The binder covers a patch of helices and adjoining loops on a recombinase from Kordia. Lysine and arginine give this surface a positive character, and among them lie tyrosines, histidines, small polar side chains and an exposed leucine. Every structure and every effect described here comes from computational prediction, with none measured.

The target sequence is: MITKKQHEKLKSILGYHYANDVLKILKTRGITNRKGTAYGKSMIRNVYNGLNENKKIEAAIFDLCAQKLKEKEEETNRRNKMLGIESNTDTLNQNN

The starting design, a minibinder of 84 residues, is: MSAVELLKMLIKQFVKENGSDYDEDMKTMYRMLDEMKGLNGKAAERFASRMANLLGKDPTEENFVKVFDDTVQAYKALKAAAAQ

Computed backbone of the complex, before any changes:
Amino acid sequence: MITKKQHEKLKSILGYHYANDVLKILKTRGITNRKGTAYGKSMIRNVYNGLNENKKIEAAIFDLCAQKLKEKEEETNRRNKMLGIESNTDTLNQNN
Amino acid sequence: MSAVELLKMLIKQFVKENGSDYDEDMKTMYRMLDEMKGLNGKAAERFASRMANLLGKDPTEENFVKVFDDTVQAYKALKAAAAQ
């Protein structure tokens, strides 16, 4: 079950518009409710807020979070490269 | 009208205008608001007043979800305080 501390961190990254993106991930994975239909947005919000435990929905929420963080890092690296600022890849190889 | 009753009315209006996808969220918030009122009526009214101001001024999906999130967290906080 998503804890209060986890929810606070997830909210700082995903905000309030996460339900549709989580549903897309679940659809791609073929994940359905017990009736064999898609989960509703209310179930996604309940799991996100730590009201329900659902390991497959929780995994999708955390994977969405990881995707958003990766996209932010890649965009930062792209802008730095365009502007002539040293990339994180070069820094990692040097700084270890 | 109390702030809790006003907030409930605004939640119901949002669900009416935006469809049944939000019915379960409304039921959850109504239950939590009623329990909060029983645990600490003053705290429930102060919370509901802030949420009613938010949702009443701008009834967007984003603000509805904020109200839902904040209701869950306020409910958990009042439940924890009452268990002491």

From the binder's second helix, Tyr22 lies against target Arg45, Asp25 meets target Ser42 and Arg45, and Met32 rests on target Leu51. Its fourth helix, from Glu61 to Lys76, contacts target Tyr16, His17, Lys41, Arg45, Asn49 and Leu51. Each variant is made from and compared with the working design, the best so far, and all replacements are in the binder.

The first variant combines D25R and V65Y. Binder Asp25 forms a salt bridge with target Arg45 and touches Ser42, while binder Val65 sits against target Tyr16 and Arg45. In predicted binding, the variant falls far short of the starting design. It has no reliable placement on the target, so its contacts cannot be read. Repulsion between the new arginine and target Arg45 is a plausible cause, though the bulky tyrosine may contribute.

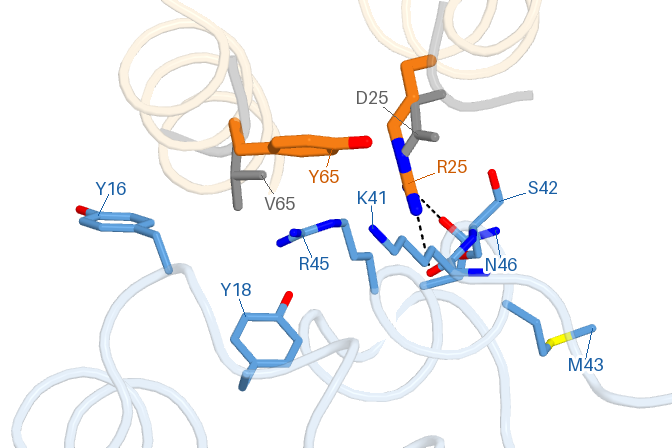
D25R and V65Y near target Tyr16, Ser42 and Arg45, with old side chains in gray, new ones in orange and target residues in blue. The close-ups each come from a single predicted structure, whose polar contacts are dashed; the text follows the consensus of the predictions, so the two can differ.

K66Q and K76L remove two lysines from the fourth helix, the first lying against target Tyr16 and the second hydrogen-bonded to the backbone of target Asn49. The computed outcome is positive for binding, and both replacements enter the working design. Binder Gln66 stays on the tyrosine, while Leu76 only grazes the asparagine, whose backbone now bonds to binder Gln73. Binder Asp69 also reaches target Tyr18, and Asp70 bonds to target Tyr16. Shedding positive charge may suit this basic surface, but the two contributions cannot be separated.

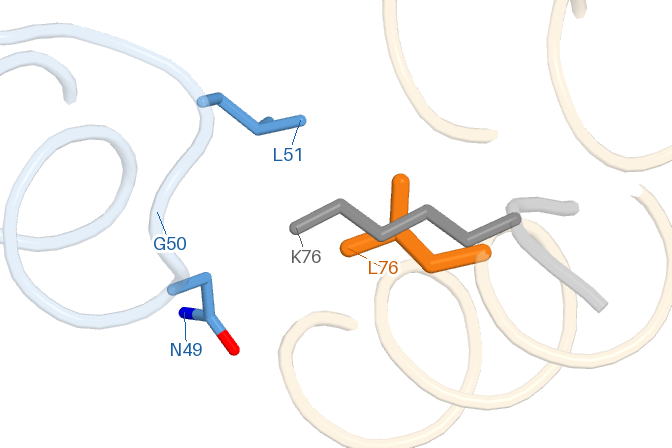
K76L beside target Asn49, Gly50 and Leu51.

N18Y alters a first-helix asparagine with no lasting target contact, and Q66K returns lysine to the position facing target Tyr16. The modelled variant seems to bind less strongly than the working design. The new tyrosine finds no steady partner and the lysine keeps the ring contact, but binder Glu61 loses its salt bridge to target Lys41, and Asp69 its packing with target Tyr18. The local contacts do not explain these more distant losses.

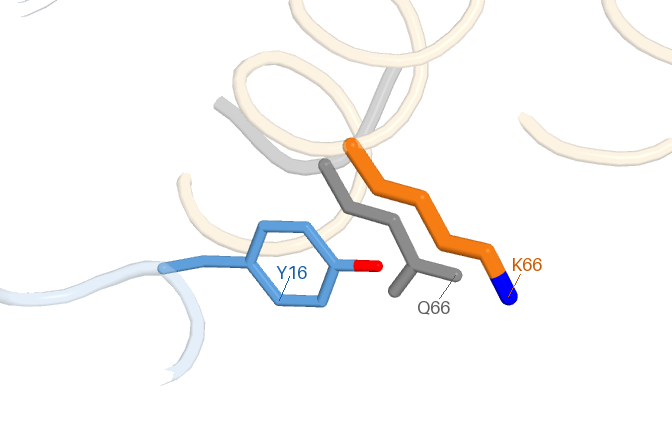
Q66K beside target Tyr16.

Q66Y changes the same neighbor of target Tyr16, together with D69N. Binder Asp69 nestles among target Tyr16, Tyr18 and Asn49, hydrogen-bonding to the latter two. Predicted binding after these replacements is greatly reduced. Both new side chains touch target Tyr16, but Asn69 bonds to target His7 instead, and the links from binder Glu61 to target Lys41 and Asp70 to target Tyr16 disappear. An amide may be a poor substitute for the carboxylate, although the added ring clouds that reading.

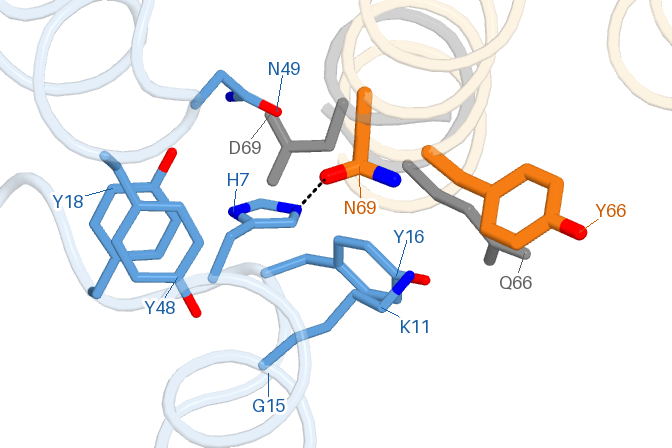
D69N and Q66Y among target His7, Tyr16, Tyr18 and Asn49.

E24G and A77G put glycine into the second and fourth helices. Binder Glu24 only brushes target Ser42, and Ala77 has no regular partner. The variant is predicted to underperform the working design. Neither glycine holds a target contact, so little changes at the interface. Glycine's flexibility may instead weaken the helices that present the binding residues.

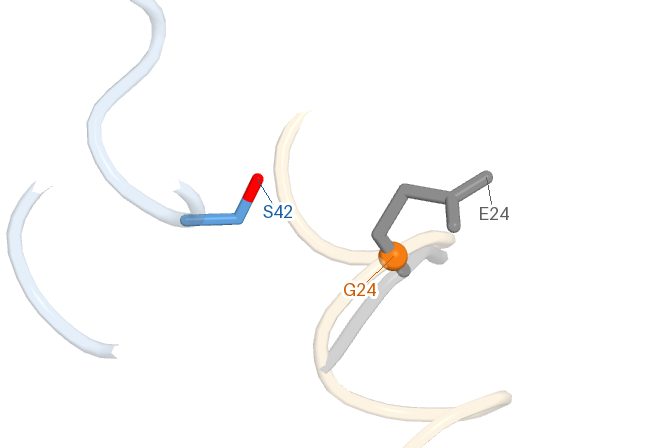
E24G beside target Ser42.

E62Q neutralizes a fourth-helix glutamate that lies against target His17 and hydrogen-bonds to it, while Q66G removes the side chain resting on target Tyr16. The computed effect on binding is strongly negative. Both positions retain only glancing contacts, binder Asp69 parts from target Tyr18, and the Glu61 bridge to target Lys41 breaks. Together, the replacements probably loosen the hold on this target loop.

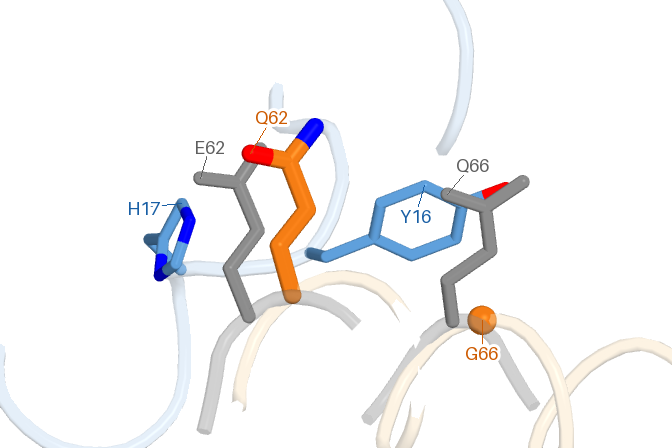
E62Q and Q66G facing target Tyr16 and His17.

D21K reverses the charge of a second-helix aspartate with no steady contact, and V72L enlarges a fourth-helix valine seated against target Asn49 and Leu51. In the prediction, this variant appears to bind far less strongly than the working design. No dependable bound arrangement emerges. Leucine may crowd a close fit, lysine may be repelled by the basic surface, or both.

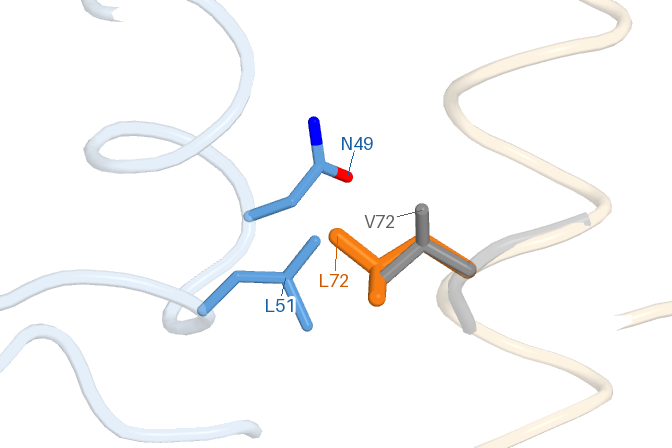
V72L beside target Asn49 and Leu51, with the variant laid onto the earlier design's pose.

V65Y is next paired with D70R. Binder Val65 touches target Tyr16, while Asp70 hydrogen-bonds to that tyrosine and forms a salt bridge with target Lys11. Binding after these replacements is expected to be reduced. Binder Tyr65 lies along target Arg45 and bonds to it, but Arg70 has no stable partner, and binder Asp69 takes up target Lys11. Contacts with target His17, Lys41 and Ser42 are lost elsewhere, suggesting a rearrangement that costs more than it gains.

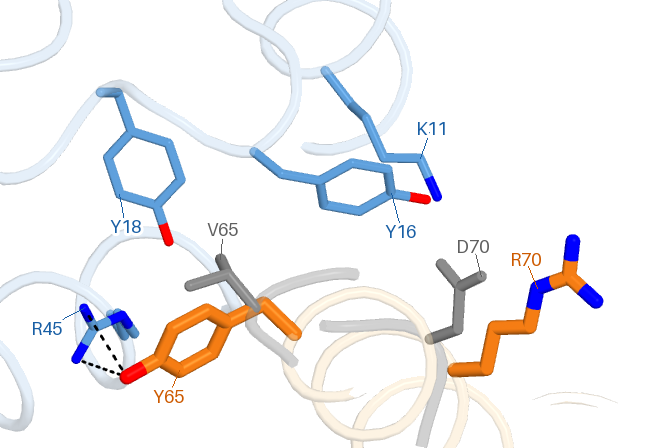
V65Y and D70R with target Lys11, Tyr16, Tyr18 and Arg45.

D21E lengthens the unengaged aspartate of the second helix, and E24H replaces the glutamate skimming target Ser42. The variant's predicted binding surpasses that of the working design, and both replacements are carried forward. Binder Glu21 forms a salt bridge with target Lys41, whereas His24 remains at the edge of target Ser42. An extra methylene plausibly brings the acid within reach of the lysine, though neither replacement is tested alone.

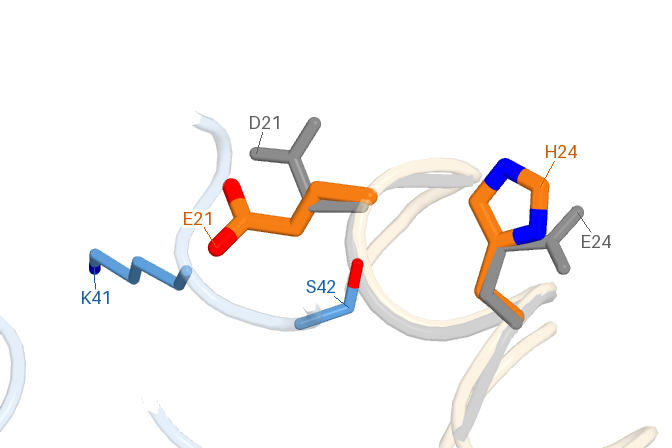
D21E and E24H near target Lys41 and Ser42.

Q66F puts a ring in place of the glutamine on target Tyr16, and Q73T shortens a fourth-helix glutamine that touches target His7 and hydrogen-bonds to Asn49, backbone included. Computed against the working design, the outcome is negative for binding. Binder Phe66 keeps the tyrosine contact, but Thr73 scarcely reaches target His7 and Lys11, and Asp69 loses contacts with target Tyr18 and Asn49. Threonine is probably too short to make glutamine's bonds, although phenylalanine may share the cost.

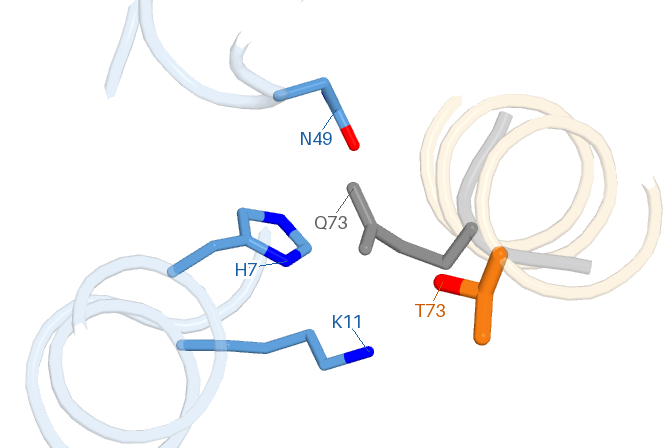
Q73T near target His7, Lys11 and Asn49.

D25Q removes the charge paired with target Arg45, while Q66Y again replaces the glutamine against target Tyr16. The modelled variant seems to bind much more weakly than the working design. Its position on the target is too uncertain to assign contacts. Loss of the salt bridge is a reasonable suspect, but this pair cannot isolate it.

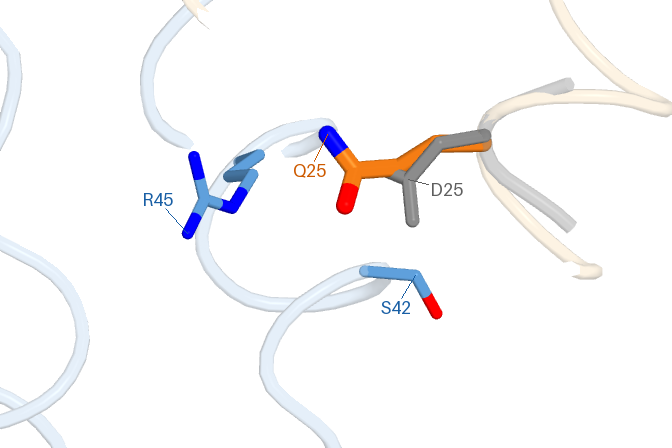
D25Q beside target Ser42 and Arg45.

D69I alone replaces the aspartate that rests on target Tyr16 and bonds to Tyr18 and Asn49. Predicted binding drops sharply, and no trustworthy complex results. Isoleucine's side chain cannot accept hydrogen bonds, so the site appears to need polar partnering despite its aromatic surroundings. The branched shape may also fit poorly.

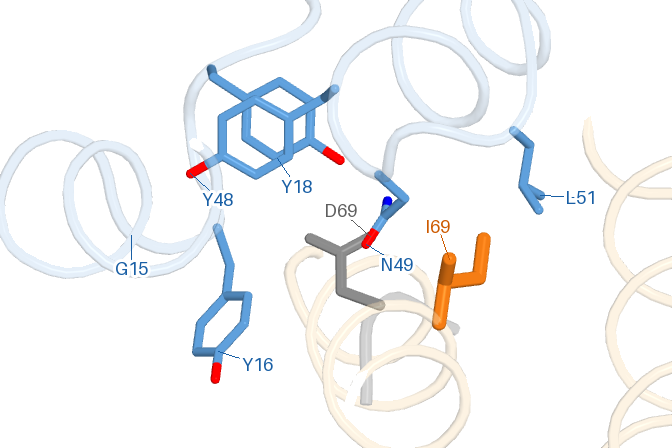
D69I among target Tyr16, Tyr18 and Asn49, with the variant superimposed on the earlier design's pose.

V72A trims the valine that meets target Asn49 and Leu51. The variant is predicted to outperform the working design and takes its place. Alanine keeps both contacts, and binder Phe68 and Tyr75 now settle against target Leu51 as well. The smaller side chain apparently lets its aromatic neighbors close around the leucine, which also fits the poor showing of the variant containing V72L.

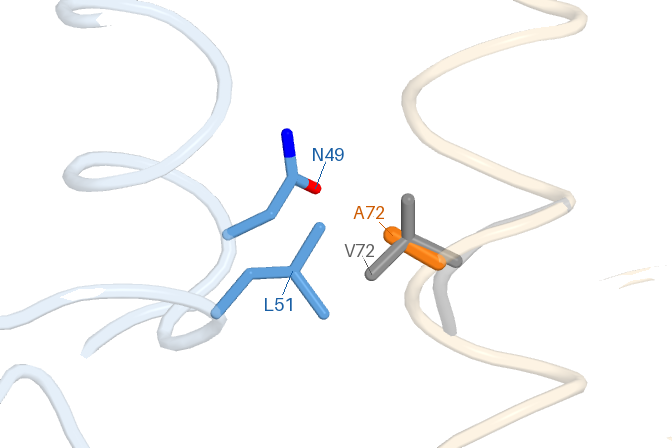
V72A beside target Asn49 and Leu51.

D25Q now comes alone, replacing an aspartate that touches target Ser42 and Arg45 and forms a salt bridge with the arginine. The computed result is strongly negative for binding. Glutamine keeps only the serine contact. Binder Val65 gains contact with target Arg45, but Glu62 loses its bond to target His17 and Phe68 leaves target Leu51. This single replacement suggests that the charge pair helps seat the wider interface.

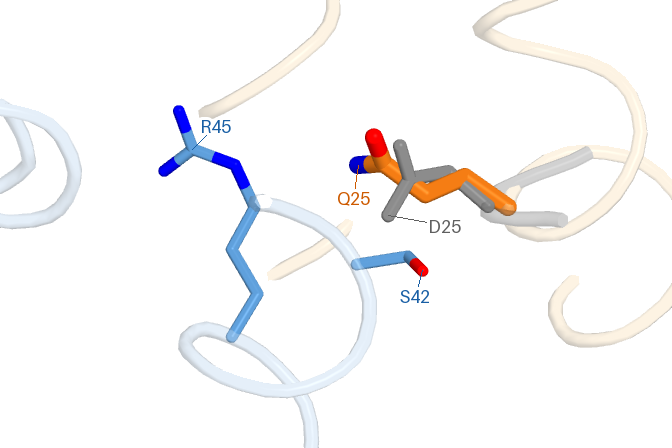
D25Q with target Ser42 and Arg45.

Q66R replaces the glutamine on target Tyr16, and D69E extends the aspartate bonded to target Tyr18 and Asn49. As modelled, the variant appears to bind far less strongly than the working design. Binder Arg66 stays on its tyrosine, and Glu69 adds contact with target Tyr48 but no longer bonds to Asn49. The bond from binder Glu62 to target His17 also goes. Charge alone seems insufficient at position 69, where a longer acid may misplace the carboxylate.

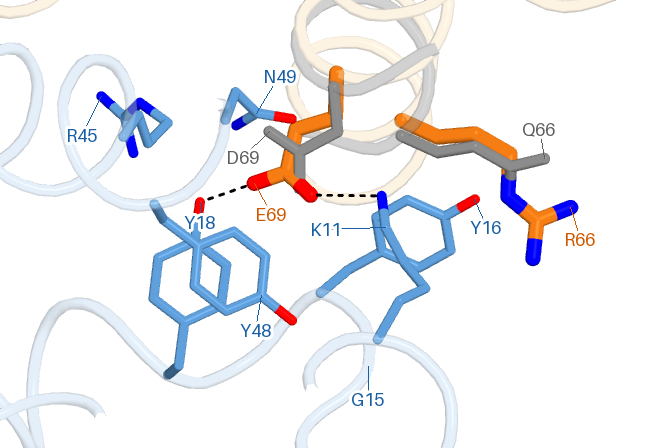
D69E and Q66R among target Tyr16, Tyr18, Tyr48 and Asn49.

E61W replaces a glutamate that by now only skirts target Lys41 and Arg45, and Q73L replaces the glutamine touching target His7 and bonded to Asn49. Expected binding after this pair is much reduced. Binder Trp61 lies against target His17, which loses its bond to binder Glu62, and Leu73 merely brushes target Lys11. The missing amide bonds and the intrusion beside the histidine could each be responsible.

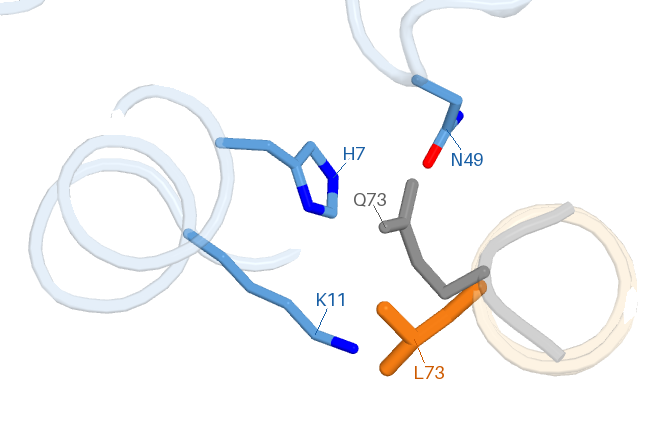
Q73L near target His7, Lys11 and Asn49.

H24K and Q66R introduce positive side chains where histidine grazes target Ser42 and glutamine rests on target Tyr16. Predicted binding roughly parallels that of the working design, which is retained. Each new residue repeats its predecessor's contact. Arginine thus seems tolerable at position 66, pointing to D69E as the likelier liability in the earlier pairing.

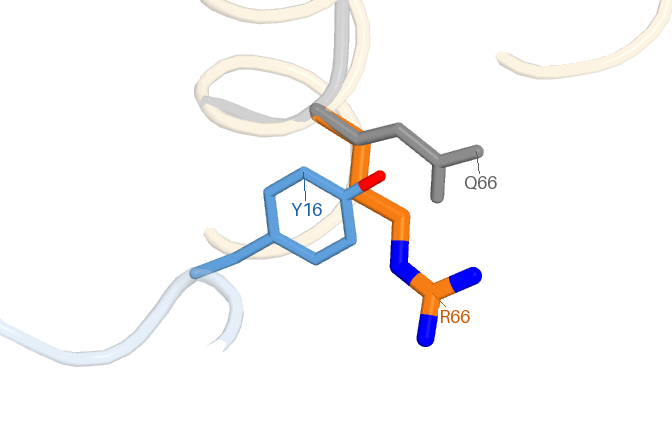
Q66R beside target Tyr16.

E61Y and E62N remove adjacent acids, the first loosely associated with target Lys41 and Arg45, the second touching and bonded to target His17. The computed outcome is negative for binding. Binder Tyr61 hardly meets target Arg45, while Asn62 preserves both interactions with the histidine. The contacts offer little explanation, though weaker attraction to the basic surface is possible.

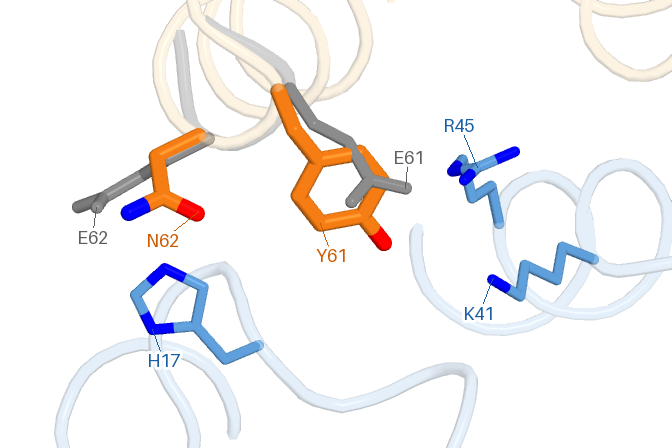
E62N and E61Y near target His17, Lys41 and Arg45.

The best design overall carries D21E, E24H, K66Q, V72A and K76L, and its predicted binding is far better than that of the start.

Its sequence is: MSAVELLKMLIKQFVKENGSEYDHDMKTMYRMLDEMKGLNGKAAERFASRMANLLGKDPTEENFVQVFDDTAQAYLALKAAAAQ

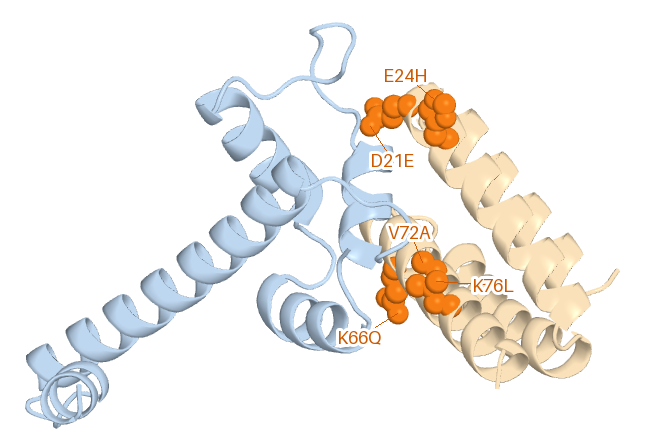
The whole final complex, with the target in pale blue, the binder in pale orange and side chains that differ from the start as orange spheres.

The predictions favor a binder that meets this target's basic residues with well-placed acids. The clearest cases are aspartate at 25, paired with target Arg45, and aspartate at 69, which instead hydrogen-bonds to target Tyr18 and Asn49. Binder Glu21, Glu62 and Asp70 add links to target Lys41, His17 and Lys11 respectively, and glutamine at 73 has the reach to bond to target Asn49, although the evidence for these comes from paired replacements.

Around target Leu51, the predictions favor a small alanine at 72, flanked by binder Met32, Phe68, Tyr75 and Leu76. Valine at 65 and glutamine at 66 cover target Tyr16, and there is some latitude for arginine at 66 and lysine at 24. They disfavor neutralizing either key aspartate and, less directly, lengthening the acid at 69, enlarging 72, removing the amide at 73, putting glycine in the contact helices, stripping the acids at 61 and 62, or reversing the charge at 21, 25 or 70.